The binder covers a surface formed by the target's N-terminal loop and strand, a neighbouring strand and turn, and a tryptophan from a helix. The target is a gamma-butyrobetaine hydroxylase-like N-terminal domain-containing protein from Pseudomonadota.

Target sequence: MIPENIILSENKKELTLEYGATKSVMSAEFLRVNSPSAEVKGHSPAQKKTVSGKRAVSINSIELVGNYAIKLIFDDGHATGIYTWQYLKELFNGKDKIWKEYITELRKKGLNRD

Starting nanobody: QVQLVESGGGMVQPGGSLRLSCAASGFTFSDYYISWVRRAPGKGPEWVSDINKDGSRSWYADSVKGRFTISRDNAKNTLYLQMNSLKPEDTALYYCARNFFRGRIIRWHWGQGTQVTVSS

Predicted starting complex, target first:
Amino acid sequence: MIPENIILSENKKELTLEYGATKSVMSAEFLRVNSPSAEVKGHSPAQKKTVSGKRAVSINSIELVGNYAIKLIFDDGHATGIYTWQYLKELFNGKDKIWKEYITELRKKGLNRD
Amino acid sequence: QVQLVESGGGMVQPGGSLRLSCAASGFTFSDYYISWVRRAPGKGPEWVSDINKDGSRSWYADSVKGRFTISRDNAKNTLYLQMNSLKPEDTALYYCARNFFRGRIIRWHWGQGTQVTVSS
Repeated sequence: MIPENIILSENKKELTLEYGATKSVMSAEFLRVNSPSAEVKGHSPAQKKTVSGKRAVSINSIELVGNYAIKLIFDDGHATGIYTWQYLKELFNGKDKIWKEYITELRKKGLNRD
Repeated sequence: QVQLVESGGGMVQPGGSLRLSCAASGFTFSDYYISWVRRAPGKGPEWVSDINKDGSRSWYADSVKGRFTISRDNAKNTLYLQMNSLKPEDTALYYCARNFFRGRIIRWHWGQGTQVTVSS
């Protein structure tokens, strides 16, 4: 499902996707730690990295990839994630569960968001 | 002012074909990627297909790949969608869409749409 509008907040820490009257708001940190790049996702779900220390990250800019995806360019230099419309919707639909699992994984590994 | 006018919709039986057209005006058509988007009854907009500026590359949603073909004629400012092997689930209002990217905001502009109904 294609969003009708994509809006990066003025402080560059929130991305809003609008689907008619519905708004999907995701933090830059959430998007960064769930980047679909091979660096984060690996070649299989078992190779997925736990990315830590990203509480303060922001999105420097957005690049449109055709009309089927966006590339997010983060202020930490990460620019390899191409977010399809389907992936963005999946992230938002599962946002609370994905975030809870991420926080749990940080604790298990002795990592943190700072 | 930017206008996109879709046409060519209609009623067709399953397995049939239709060709949709989109007439563009008010902007330099050849400078933009253009998309087909559809809205089925009770559902949100679904991306169908994209085509690049010169028509050398195209992309398709998995649900239509191998059945639909996007094309463009930049001399006529017209976008096309050839739809073959139509199924009842292809029933929708079909729009052509152009992106609009300004600063921190990406929006789409689309026309009024053309109805495609696939039923026996």

Residues are numbered sequentially along each chain, not by an antibody scheme. All structures and binding effects here are computed, not measured. Each mutant is built on and compared with the baseline, the best design so far.

## S35R and R107K

I need a binder at least as good as the starting design. Does S35R with R107K clear that bar?

Prediction: No, it falls short. Binder Ser35 in CDR1 and Arg107 in CDR3 originally hydrogen-bond to target Asn67 and Asn5, respectively. The mutant cannot be placed reliably. Arginine may crowd position 35, but neither change is tested alone.

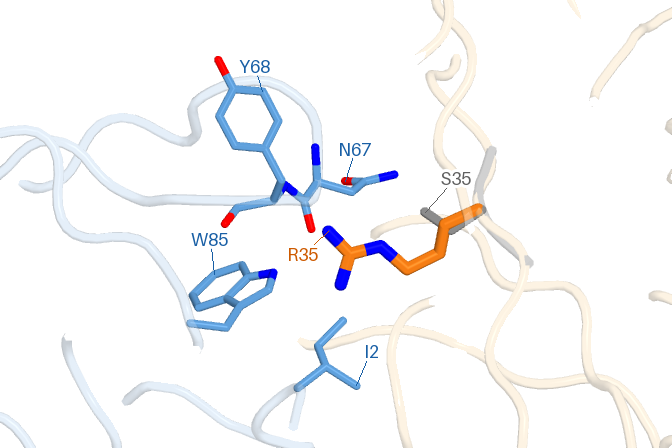
S35R overlaid on the baseline pose, with the old side chain gray, the new one orange, and target Ile2, Asn67, Tyr68 and Trp85 blue. Dashes in these pictures mark polar contacts in a single prediction; the text follows the consensus of the predictions, so the two can differ.

## Y33H and R107Y

Is Y33H with R107Y worth pursuing for binding?

Prediction: Yes, it binds better and becomes the baseline. In CDR1, His33 keeps tyrosine's packing against target Gly66 and adds a backbone hydrogen bond to target Asn67. Binder Tyr107 loses arginine's bond to target Asn5 and only grazes the surface. Either change could be responsible.

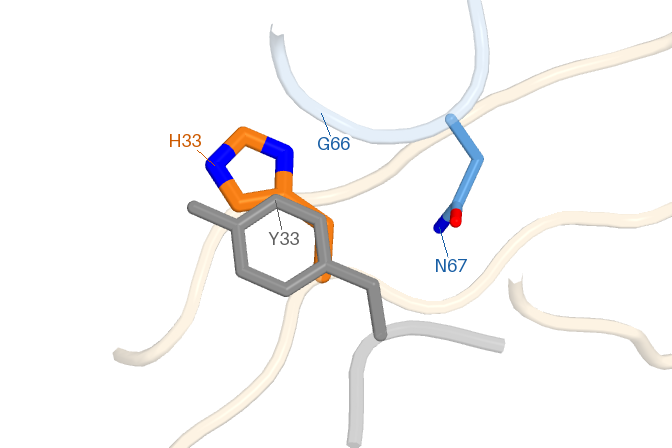
Y33H beside target Gly66 and Asn67.

## I106L

Is I106L an improvement or a regression in binding?

Prediction: A regression. Both CDR3 residues pair backbones with target Ile6 and rest against target Ile6 and Leu64, so these contacts do not explain the loss.

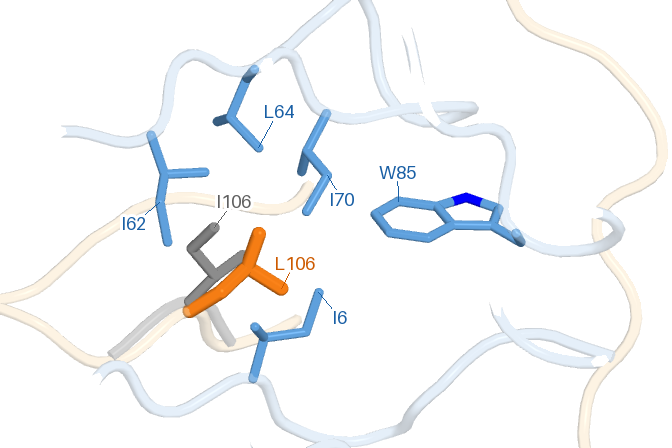
I106L among target Ile6, Ile62 and Leu64.

## F101R and I106L

How does F101R with I106L change binding?

Prediction: It erodes binding. In CDR3, Phe101 lies against target Ile62 and Leu64, whereas arginine hydrogen-bonds to that isoleucine's backbone. Binder Leu106 keeps its position's contacts and also reaches target Ile62. A charge may suit this nonpolar patch poorly, but I106L already fares worse alone.

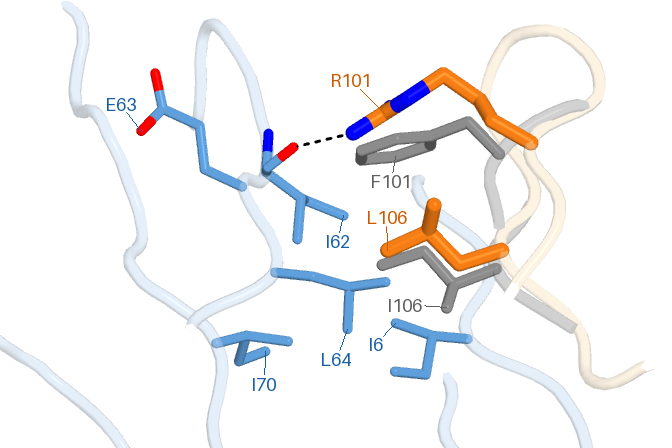
F101R and I106L near target Ile6, Ile62 and Leu64.

## F101L

Does F101L at least match the baseline?

Prediction: Yes, it far surpasses it and is carried forward. Binder Leu101 keeps target Leu64 but gives up Ile62, while framework Trp47 gains packing against target Ile2. A smaller side chain that remains nonpolar may let the binder settle more comfortably.

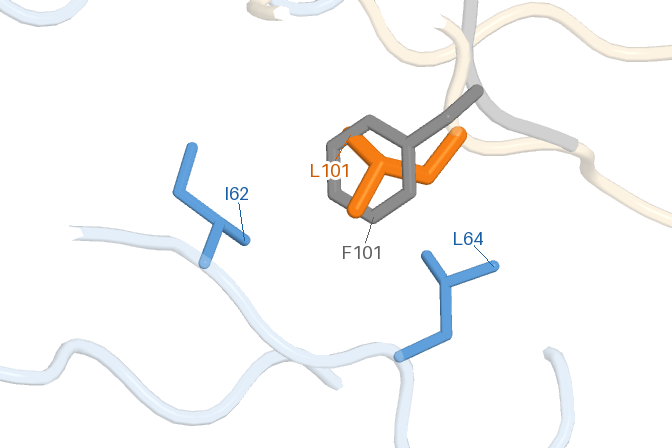
F101L beside target Ile62 and Leu64.

## R104I

Is R104I worth pursuing?

Prediction: No, it binds far worse. Arg104 in CDR3 hydrogen-bonds to the backbone of target Leu8 and lies along Leu8, Ser9 and Glu10. The mutant has no dependable pose. A short, nonpolar side chain probably suits this partly acidic stretch poorly.

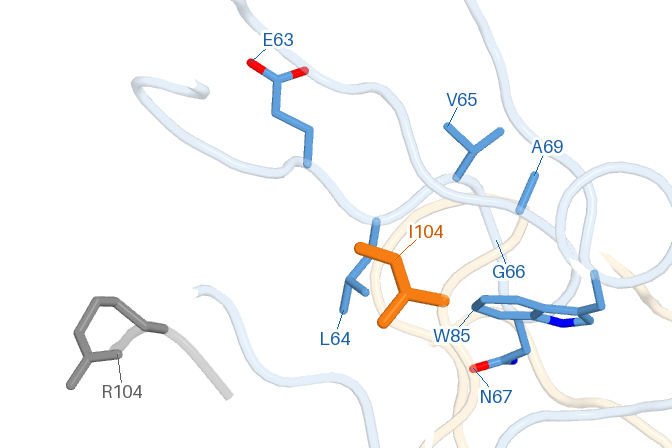
R104I overlaid on the baseline pose, with target Leu64, Asn67 and Trp85.

## I105L

For binding, is I105L a step forward or back?

Prediction: A large step back. Ile105 in CDR3 rests against target Ile7, and with leucine no convincing complex emerges. Isoleucine branches at its beta carbon, next to the backbone, which may help hold this segment extended.

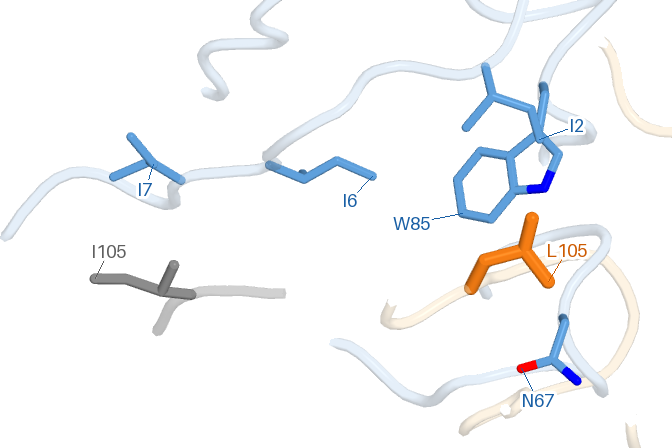
I105L overlaid on the baseline pose, with target Ile6 and Ile7.

## W108M

What does W108M do to binding?

Prediction: It erodes binding severely. Trp108 in CDR3 contacts target Ile2, Glu4, Asn67 and Trp85 and hydrogen-bonds to the target's Pro3 backbone. The mutant's placement is uncertain, but flexible methionine offers neither the broad ring nor its hydrogen-bond donor.

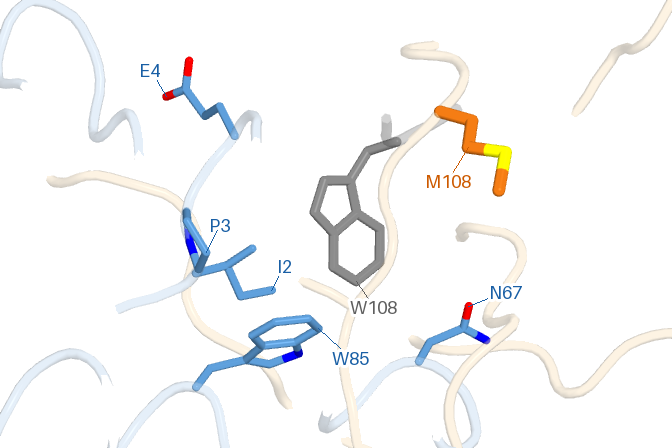
W108M overlaid on the baseline pose, with target Ile2, Pro3 and Trp85.

## N99A and Y107R

Does N99A with Y107R meet the baseline's standard?

Prediction: Yes, it surpasses the baseline and replaces it. In CDR3, Ala99 sheds asparagine's packing against target Asn67 but keeps the backbone hydrogen bond to it and the contact with target Leu64. The restored binder Arg107, like tyrosine, only brushes the target, and binder Leu101 loses its packing on Leu64. The contacts do not explain the gain, and neither change can claim it alone.

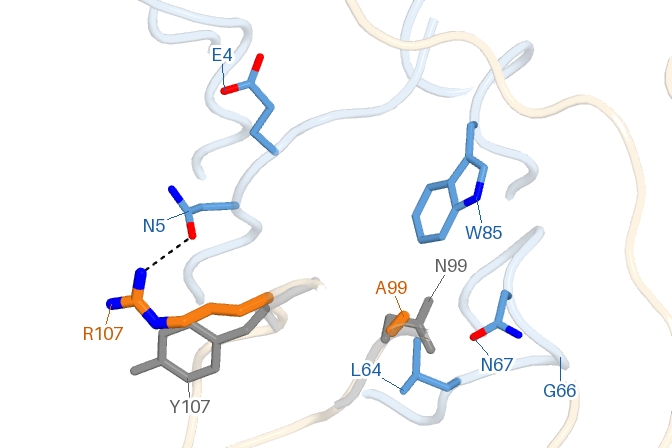
N99A and Y107R with target Glu4, Asn5, Leu64 and Asn67.

## W108Y

Does W108Y deserve a follow-up?

Prediction: No, it binds far worse. Binder Tyr108 still meets target Ile2 and Trp85, and hydrogen-bonds to Trp85 and the Asn67 backbone. However, it loses the bond to target Pro3 and the packing against Glu4 and Asn67. New hydrogen bonds apparently cannot replace tryptophan's fit.

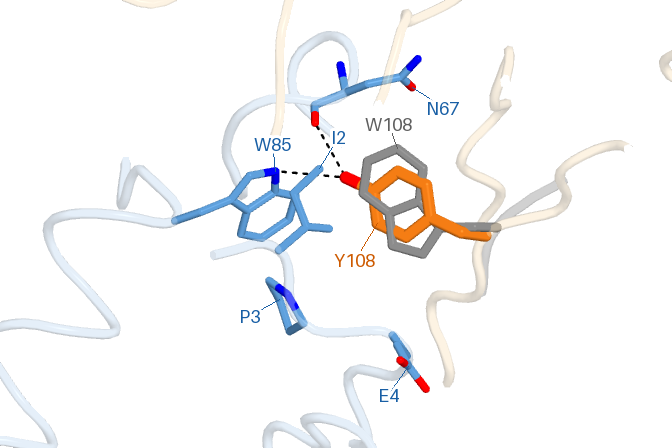
W108Y among target Ile2, Pro3, Glu4, Asn67 and Trp85.

## I106E

Does I106E improve binding or set it back?

Prediction: It is a large regression. Binder Ile106 sits against target Ile6 and Leu64, while the mutant finds no reliable placement. Burying a charge among these nonpolar residues is probably costly.

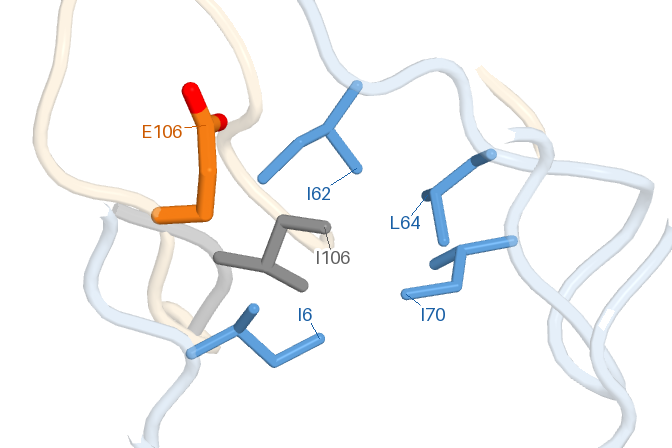
I106E with target Ile6, Ile62, Leu64 and Ile70.

## I105T

How does I105T affect binding?

Prediction: It leaves binding about as is, and the baseline stays. Binder Thr105 only skims target Ile6 and Ile7, while binder Arg104 gains a hydrogen bond to the target's Ser9 backbone. Threonine shares the beta branch that leucine lacks, suggesting that shape matters more here than packing against Ile7.

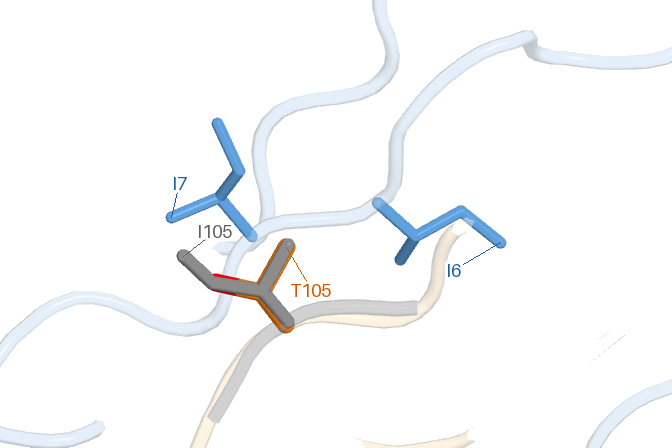
I105T beside target Ile6 and Ile7.

## D50N and I105L

Is D50N with I105L at least as good as the baseline?

Prediction: No, it falls far short. In CDR2, Asn50 keeps aspartate's hydrogen bond to target Asn67 and its packing against Tyr68. Binder Leu105 still meets target Ile7, though framework Trp47 loses target Ile2. I105L alone does badly on an earlier baseline, so the effect of D50N is unclear.

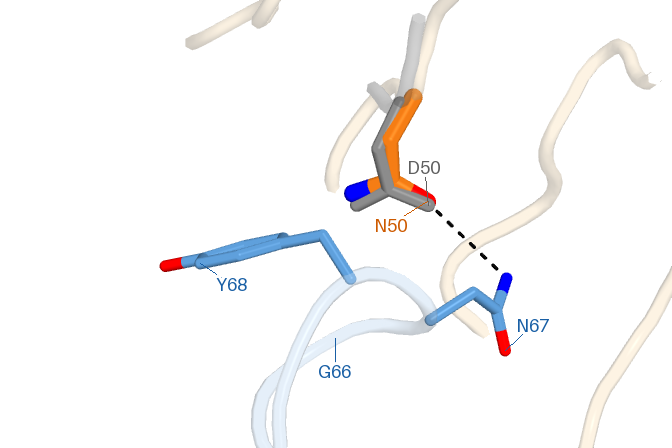
D50N near target Gly66, Asn67 and Tyr68.

## I34M

Is I34M worth taking further?

Prediction: Not for binding, which is about unchanged, so the baseline keeps isoleucine. Either CDR1 residue makes only glancing contact with target Asn67, probably because this position faces the nanobody's core.

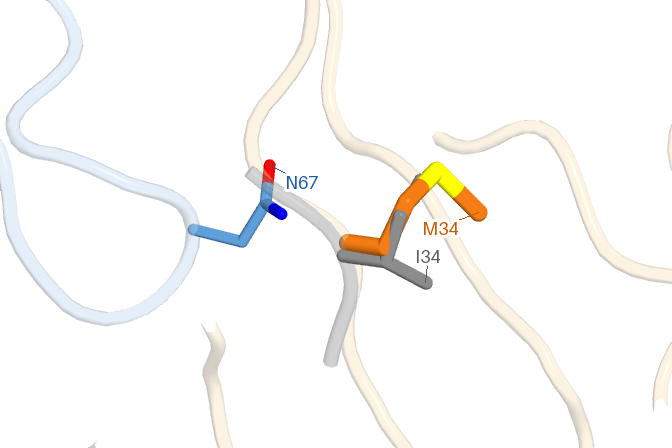
I34M near target Asn67.

## I105T and W108F

Is I105T with W108F a gain or a loss for binding?

Prediction: A large loss. Binder Thr105 again loosens its contact with target Ile7. Binder Phe108 keeps target Ile2 and Trp85 and pairs backbones with Glu4, but loses the Pro3 bond and the packing against Glu4 and Asn67. Since I105T alone is neutral, W108F is the likely cause.

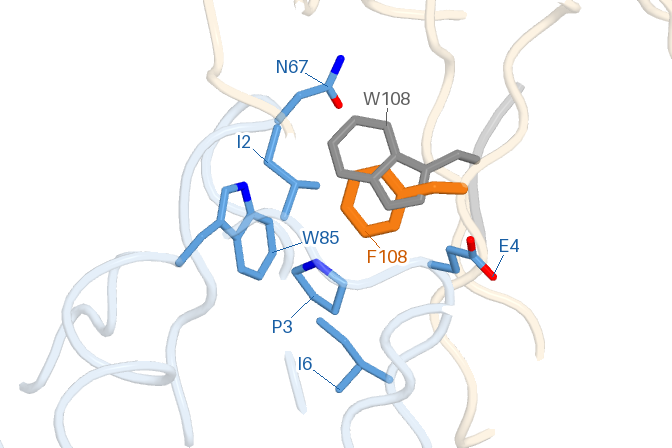
W108F among target Ile2, Pro3, Glu4, Asn67 and Trp85.

## S35Y

What effect does S35Y have on binding?

Prediction: It weakens binding sharply. Binder Ser35 lightly touches target Asn67, and the tyrosine mutant yields no trustworthy pose. As with arginine, there may be too little room for a large side chain.

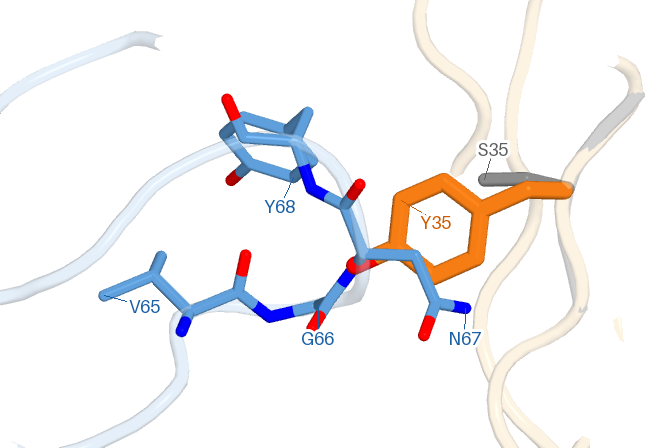
S35Y overlaid on the baseline pose, with target Gly66, Asn67 and Tyr68.

## What this target wants

The best design overall carries Y33H, N99A and F101L. It has a confidently modelled interface and is predicted to bind far better than the start.

Its sequence: QVQLVESGGGMVQPGGSLRLSCAASGFTFSDYHISWVRRAPGKGPEWVSDINKDGSRSWYADSVKGRFTISRDNAKNTLYLQMNSLKPEDTALYYCARAFLRGRIIRWHWGQGTQVTVSS

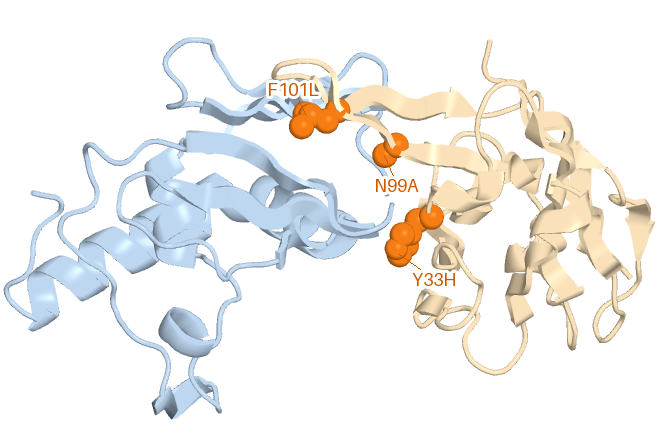
The whole complex, with the target pale blue, the binder pale orange, and the Y33H, N99A and F101L side chains as orange spheres.

The predictions favor a CDR3 that pairs its backbone with target Ile6 and Leu8. Along it, they prefer binder Arg104, which forms a salt bridge with target Glu10 in the best design, a beta-branched residue at 105, and isoleucine at 106 against the nonpolar patch. Binder Trp108, spanning target Ile2, Glu4, Asn67 and Trp85, far outperforms every replacement tried. Leucine is favored over phenylalanine at binder position 101.

Around the target's turn from Gly66 to Tyr68, the favored design uses binder His33, Trp47, Asp50, Trp59 and Ala99, though their individual contributions remain unresolved. The predictions argue against bulk at binder position 35, isoleucine at 104, leucine at 105 or 106, a negative charge at 106, and smaller side chains at 108.